User: The target is Putative glutaredoxin.1 from Deinococci.

Target sequence: MIVVYSTAWCPDCRAAKRALLELGLPFTEVDIERNSEAAELVMRLNNGKRSVPTLVYGPHAVSLSRFSVAKLKGWLEQVGLHAQSPT

Starting antibody Fv: VH: EVQLVESGGGLVKPGGSLRLSCAASGFTFSDYWMSWVRQTPEKRLEWVATINSDGSEKYFPDSVQGRFTISRDNAKNSLYLQMNSLRAEDTAVYYCARNGNIPGFNYFASWGQGTTVTVSS VL: DIVMTQTPLSLSVTPGQPASISCKSSQSLLVNGKVNALNWYLQKPGQSPQLLIYLDSFRYSGVPDRFSGSGSGTDFTLKISRVEAEDVGVYYCLQSLQYPLTFGGGTKVEIK

The two are predicted to dock like this:
Amino acid sequence: MIVVYSTAWCPDCRAAKRALLELGLPFTEVDIERNSEAAELVMRLNNGKRSVPTLVYGPHAVSLSRFSVAKLKGWLEQVGLHAQSPT
Amino acid sequence: EVQLVESGGGLVKPGGSLRLSCAASGFTFSDYWMSWVRQTPEKRLEWVATINSDGSEKYFPDSVQGRFTISRDNAKNSLYLQMNSLRAEDTAVYYCARNGNIPGFNYFASWGQGTTVTVSS
Amino acid sequence: DIVMTQTPLSLSVTPGQPASISCKSSQSLLVNGKVNALNWYLQKPGQSPQLLIYLDSFRYSGVPDRFSGSGSGTDFTLKISRVEAEDVGVYYCLQSLQYPLTFGGGTKVEIK
């Protein structure tokens, strides 16, 4: 299960979620403005920065701020996740 | 303020069944992943089951897979563990636990008082 | 399965002195090279376990700052800077990187 760490006003976060939906990949979203434990995790993963969206899958994480579908797909390949048919 | 109260423990013979319940209060139950953790007579802690917020994902170790079922009723703030085909090695104190605020990292932030299950001939 | 090994099995500490408990994992618990999925619990006599430290070094709410955690992927340490009488009990580590979730065998801390 992919976890997407986001904030409410985050165009990159919306784009990442849309791309995951189009790829048929399930995810859970966490709003780090409402979850201080998650905000601390995100900062620890990103050298002290509250960088969103941040994606976590098992032992893998990535910050996709300044989002592109190419960045997402590159990371998905790296962690061994593949697009699922939406059928 | 967070309270988790387990019930349903008791003595049961091998091969028998038992259903544990956990009543939750003091937090928004439907926002949290929930777990069962047991403590053996030797004082070892063993994870038994985890269920996500809406009950759509359930996780078990191989030792109980296929014998135990976890469920929740978010309208009643209740967590359940159905235990079937019980064995002597299932003898333990069973704790209801609320997972922490970071989904995907299953640390057990709050624990109930436990309910004792004894499986003996 | 990830095996968690705790040492020592028991520890007697003079009140006010530091204590250190070790937990070793059979494989790395690092997430993205930055965060260890390792948690620490205390079970006081007659009580349920309680969370002390989550994700290696984050102190849970209400836990005294004399408790601290650190680690290096497979080797983890819980330190108590000045042991108090209320710190008596059994300490457990838990890896939460992958299923099945696994605990260490415990370390009993006593006051001498």

Reply: All structures and binding effects discussed here are computed predictions, not measurements.

User: Take H: and L: as the binder's heavy and light chains, each numbered sequentially, and unprefixed residues as the target's. Does L:Y54F enhance affinity over the starting design?

Reply: No, predicted affinity is comparable. This framework ring rests against E37 with or without its hydroxyl, which seems dispensable. The starting design remains the current lead.

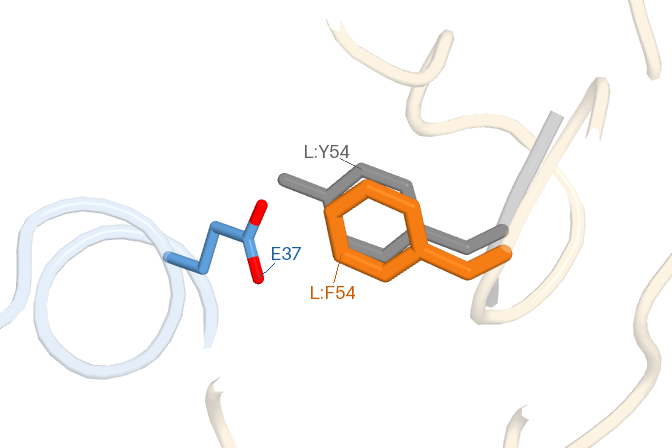
L:Y54F beside E37, with the old side chain gray, the new one orange and target residues blue. These views use one predicted model apiece and draw its polar contacts as dashes; a bond that most other predictions lack is treated as absent in the text.

User: Is it true, as my colleague thinks, that L:V31G+L:N32G binds more poorly than the current lead?

Reply: No, modelled binding is comparable, so the lead stands. In CDR-L1, L:V31 touches P59, and L:N32 hydrogen-bonds to the backbones of P59 and A61. The glycines lose those bonds and only graze the target, suggesting that this loop's grip there contributes little overall.

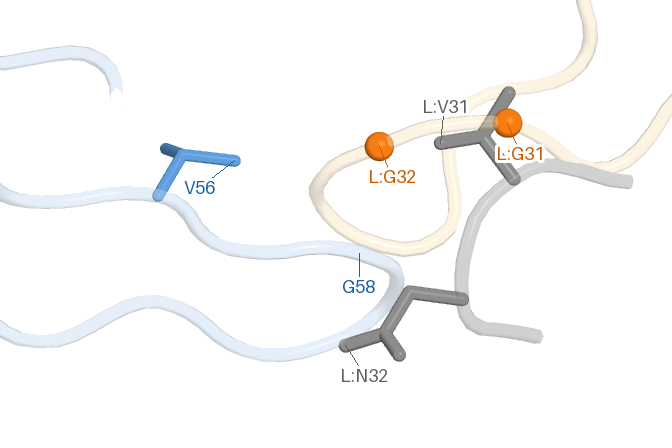
L:V31G+L:N32G near V56 and G58, with the old binder laid onto the new pose.

User: Might L:V31I+L:V35L make this a weaker binder?

Reply: Not weaker, just equivalent in the predictions, and neither swap is kept. The larger CDR-L1 side chains meet the same partners as the valines: P59 for L:I31, and L41, R44 and L45 for L:L35. A salt bridge also appears between L:D56 and R44, without a net gain.

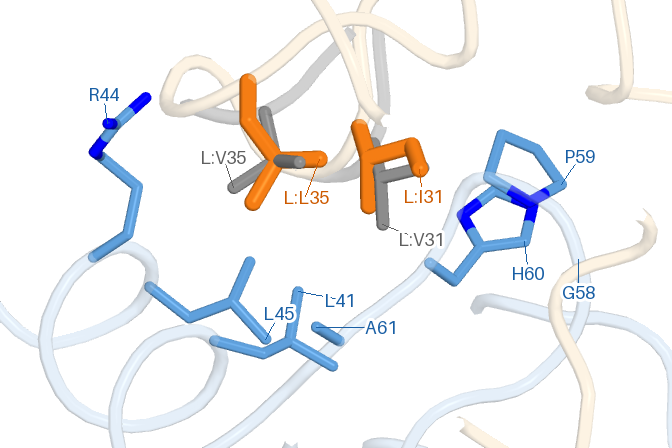
L:V31I+L:V35L with L41, R44, L45 and the stretch from G58 to A61.

User: True or false: with L:Y60F, the binder no longer binds as well as the current lead.

Reply: False; it is expected to bind just as well, leaving the lead unchanged. Either ring at this CDR-L2 position only brushes E37, so the hydroxyl probably has little to do.

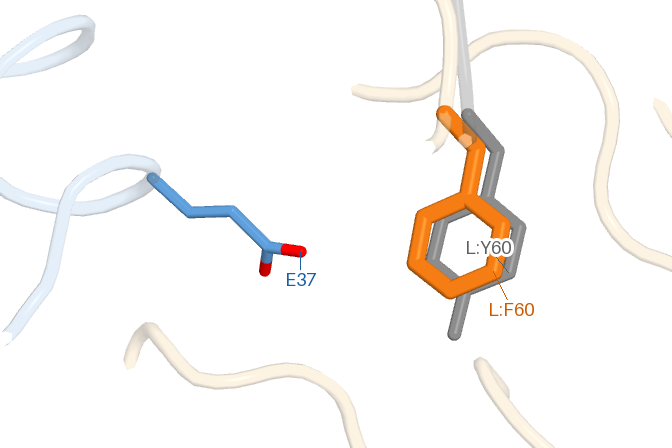
L:Y60F near E37.

User: Suppose H:E57K+H:G100R were introduced. What would happen to binding?

Reply: It is predicted to weaken, so the pair is dropped. In the lead, H:E57 of CDR-H2 touches M1, and H:G100 of CDR-H3 skims E37. An arginine near a glutamate might seem attractive, but the variant cannot be placed reliably on the target, so contacts cannot explain the loss.

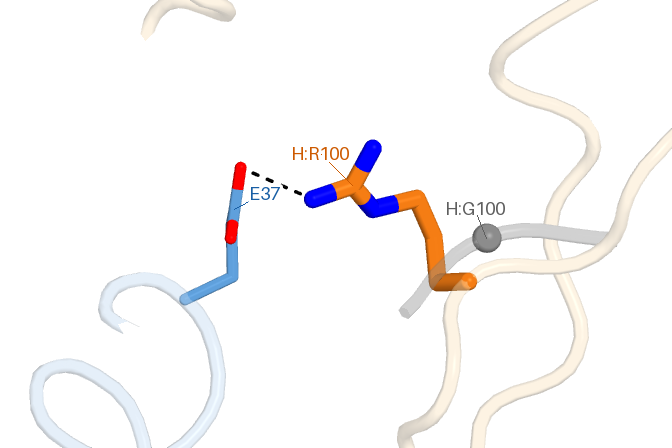
H:G100R shown with E37.

User: Characterise the binding outcome of H:Y107M+L:Y60W.

Reply: Essentially unchanged binding, as computed, and the lead stays. Methionine gives up the hydrogen bond from H:Y107 in CDR-H3 to E37, while L:W60 remains at the fringe. H:N101 also lets go of E37, and H:W33 gains contact with M1. Those bonds to E37 appear expendable here, or their loss is offset.

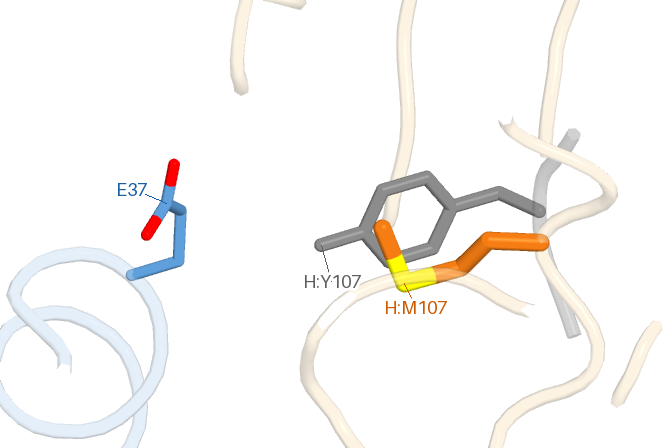
H:Y107M shown with E37.

User: Does H:G104Y show enhanced affinity over the current lead?

Reply: Yes, predicted affinity is greatly enhanced, and this becomes the current lead. The CDR-H3 glycine hardly reaches V3, whereas tyrosine lies against both M1 and V3. Covering these nonpolar side chains with a broad ring probably outweighs the lost contacts of H:I102 with Y5 and H:F105 with V56.

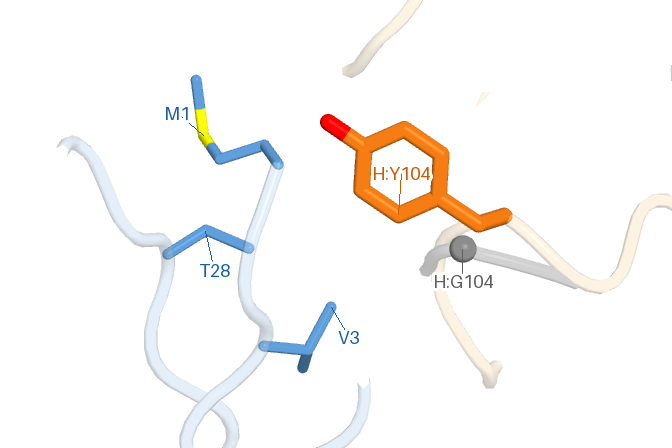
H:G104Y with M1, V3 and T28.

User: My colleague thinks H:N101S+L:F58R binds more poorly than this lead. What is your opinion?

Reply: It is predicted to bind more strongly, and both swaps carry forward. H:S101 preserves asparagine's backbone hydrogen bonds with N35 and E37. In CDR-L2, L:F58 leans on E40 and R44, while L:R58 stays against E40 and forms a salt bridge with it. R44 gains a salt bridge with L:D56 and a backbone hydrogen bond with L:L55. Charge pairing along this target helix is a plausible cause, though this trial cannot separate the swaps.

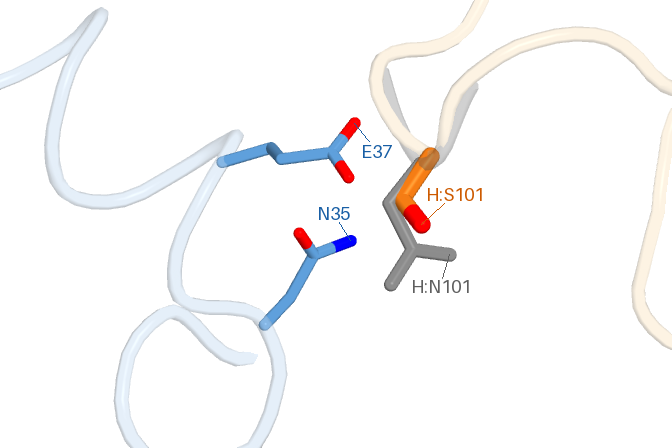
H:N101S with N35 and E37.

User: Can you tell me whether H:E57Y+H:I102V makes a weaker binder?

Reply: Yes, a far weaker one by prediction, so it is set aside. H:Y57 reaches M1 and P26, where glutamate now only grazes M1. In CDR-H3, H:I102 sits against E37, A38 and L41; the shorter valine trades E37 for Y5. Further away, L:S57 loses its hydrogen bond to R44, and H:D31 gains a salt bridge with R34. The binder may settle less favorably overall, but neither swap can be blamed alone.

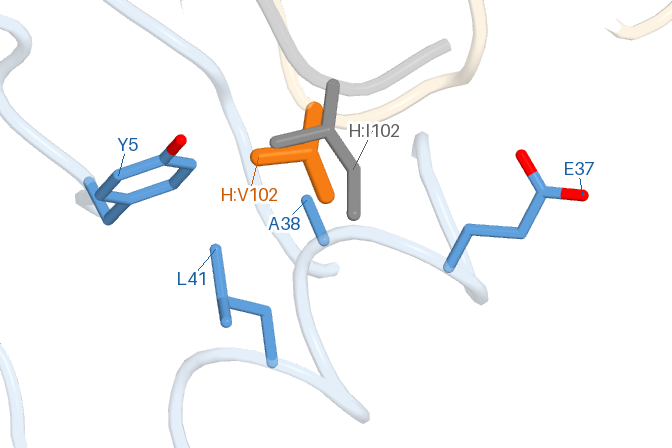
H:I102V among Y5, E37, A38 and L41.

User: True or false: H:S101N+H:Y107F binds less well than the current lead.

Reply: False; modelled binding is just as good, and the lead holds. H:N101 retains the backbone bonds with N35 and E37. Phenylalanine loses tyrosine's hydrogen bond to E37 but keeps the ring contact, again suggesting that this bond is optional.

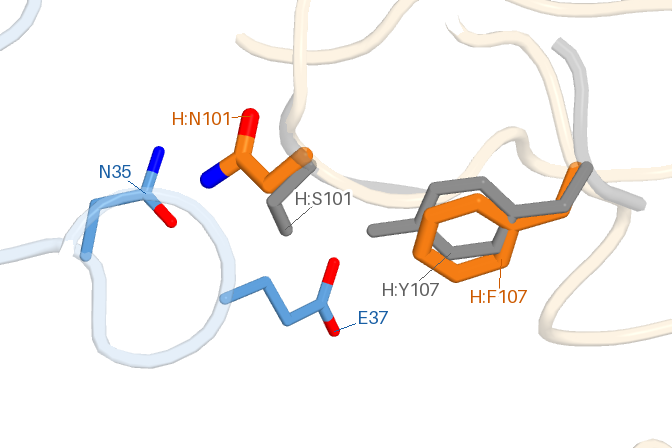
H:S101N+H:Y107F beside N35 and E37.

User: Suppose H:Y107D+L:Y54I were introduced. What then?

Reply: Binding is expected to weaken sharply, and the swaps are discarded. Both tyrosines touch E37 in the lead. Aspartate puts a negative charge beside that glutamate, and isoleucine makes no lasting contact. H:S101 also loses its bond to E37. Repulsion and the removal of both rings could each contribute.

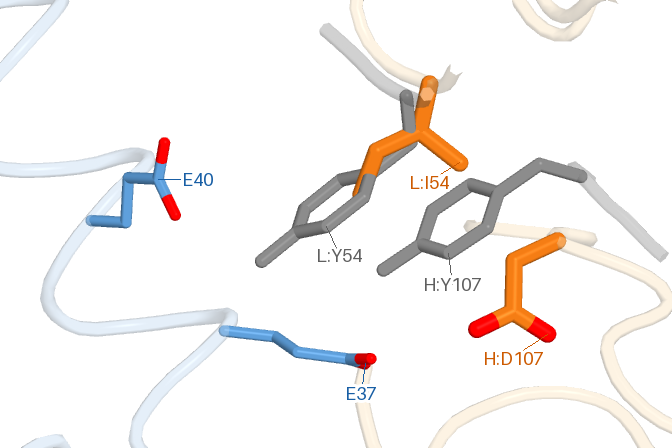
H:Y107D+L:Y54I with E37 and E40.

User: Characterise the outcome of L:V31I+L:Y54F.

Reply: Improved binding is predicted, making this the current lead. L:I31 keeps valine's contact with P59 and extends to L45, while L:F54 keeps E37 and adds E40. H:F105 regains V56. Closer nonpolar packing may explain the gain. Both swaps appear in earlier neutral trials, so the benefit seems to depend on their pairing or on the surrounding residues.

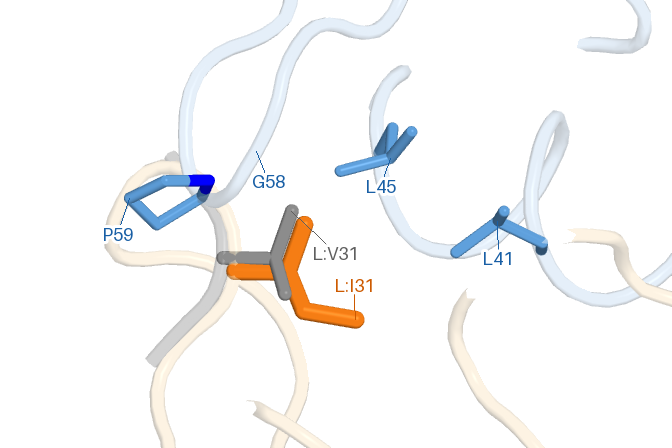
L:V31I with L41, L45, G58 and P59.

User: Does L:L30M+L:D56A enhance affinity over that lead?

Reply: No, computed affinity is greatly diminished, and the lead is retained. In CDR-L1, L:M30 only skims P59, as leucine does. Alanine in CDR-L2 removes the salt bridge to R44, and the three contacts just gained disappear. The missing charge is the likelier cause, although it is not tested alone and gaining that bridge brings no net benefit in the third trial.

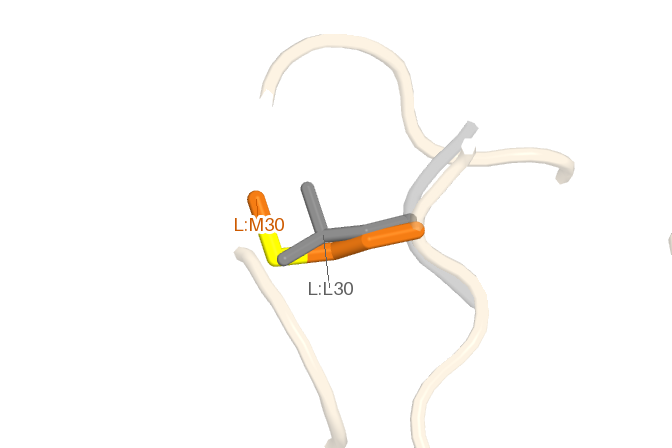
L:L30M, with no target residue close enough to be drawn.

User: Is my colleague correct that L:V35W+L:Y60N binds more poorly than the current lead?

Reply: Yes, far more poorly according to the predictions, so neither is kept. L:V35 nestles against R44 and L45, where tryptophan may be too bulky, while L:Y60 scarcely meets E37. With no dependable structure for the variant, crowding remains a guess.

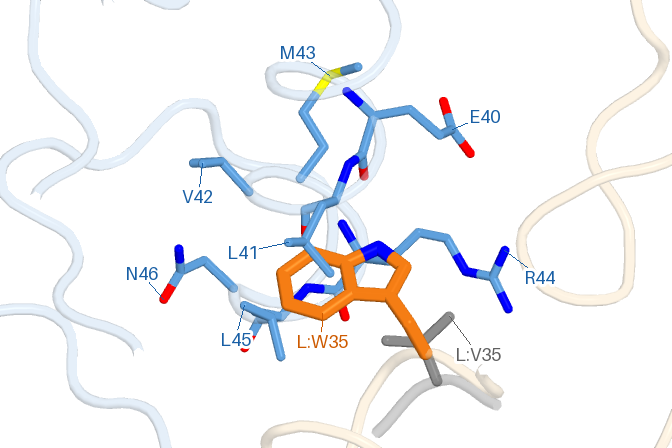
L:V35W beside the stretch from E40 to N46, with the variant laid onto the earlier design's pose.

User: I wonder whether L:V35L+L:Y60L makes a weaker binder.

Reply: Yes, weaker as modelled, and the lead stands. L:L35 adds L41 to valine's contacts, but L:I31 loses L45 and P59, and L:F54 loses E40. L:L60 gives up a faint touch on E37. Since L:V35L is tolerated alongside L:V31I in the third trial, the cost may come from its new surroundings or from L:Y60L.

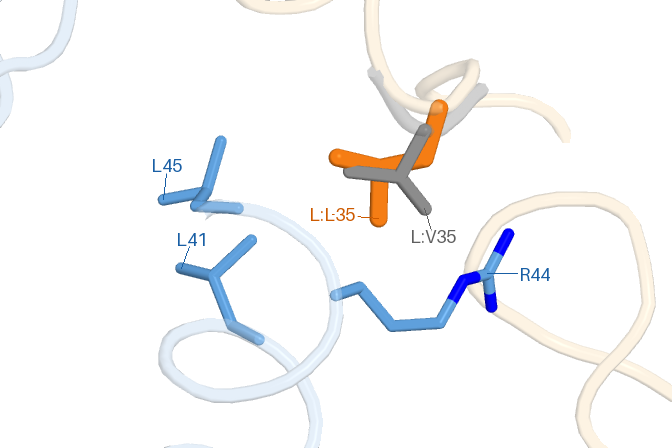
L:V35L with L41, R44 and L45.

User: True or false: with L:L55Q+L:R58N, the binder no longer matches the current lead.

Reply: True, it is predicted to bind much less well, and the pair is dropped. In the lead, L:L55 lies against E40 and L41, and L:R58 pairs with the charge of E40. Both new amides hydrogen-bond to R44, while L:F54 loses E37 and E40. The new polar bonds apparently cannot replace the packing and salt bridge.

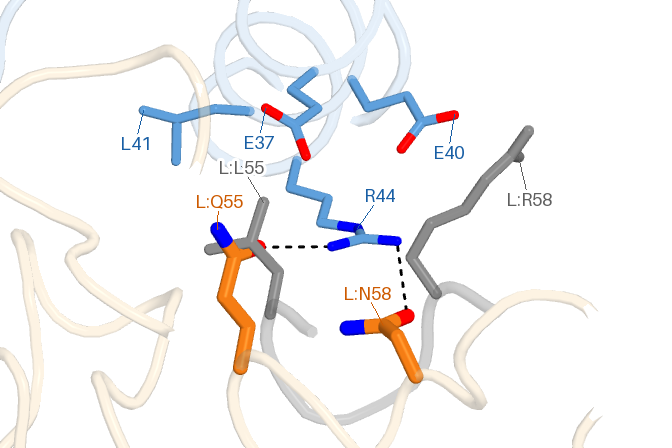
L:L55Q+L:R58N with E37, E40, L41 and R44.

User: Suppose H:S101N were introduced alone. What would happen?

Reply: Little change is predicted, so serine stays. Both residues make backbone hydrogen bonds with N35 and E37, and asparagine's extra contact with N35 brings no evident benefit. This points to L:F58R as the likelier source of the gain from H:N101S+L:F58R.

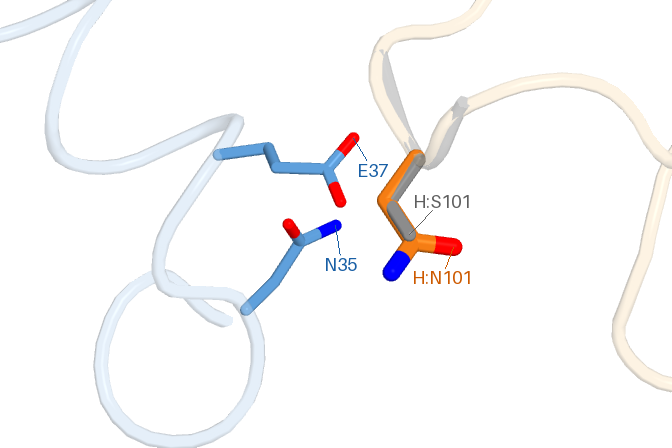
H:S101N with N35 and E37.

User: Which design is best overall, and what does this target want?

Reply: The best carries H:N101S+H:G104Y+L:V31I+L:Y54F+L:F58R. It is predicted to bind far better than the start, with a confidently modelled interface.

Final sequence: VH: EVQLVESGGGLVKPGGSLRLSCAASGFTFSDYWMSWVRQTPEKRLEWVATINSDGSEKYFPDSVQGRFTISRDNAKNSLYLQMNSLRAEDTAVYYCARNGSIPYFNYFASWGQGTTVTVSS VL: DIVMTQTPLSLSVTPGQPASISCKSSQSLLINGKVNALNWYLQKPGQSPQLLIFLDSRRYSGVPDRFSGSGSGTDFTLKISRVEAEDVGVYYCLQSLQYPLTFGGGTKVEIK

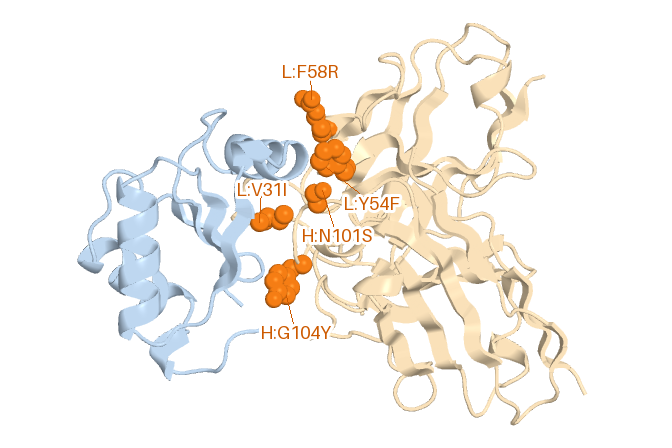
The final complex, with the target pale blue, the binder pale orange and side chains that differ from the start as orange spheres.

The predictions favor nonpolar coverage from CDR-H3, most clearly the ring of H:Y104 over M1 and V3, supported by H:I102 and H:F105 around L41. Serine or asparagine serves at H:101, and tyrosine or phenylalanine at H:107.

On the light chain, they favor complementary charges along the target helix, L:R58 for E40 and L:D56 for R44, surrounded by hydrophobic L:I31, L:F54, L:L55 and a compact L:V35.

The cautions all come from paired swaps, so individual blame is uncertain. The predictions argue against an acid near E37, great bulk at L:35, neutralising L:D56 or L:R58, making L:L55 polar, and the combinations H:E57Y+H:I102V and H:E57K+H:G100R.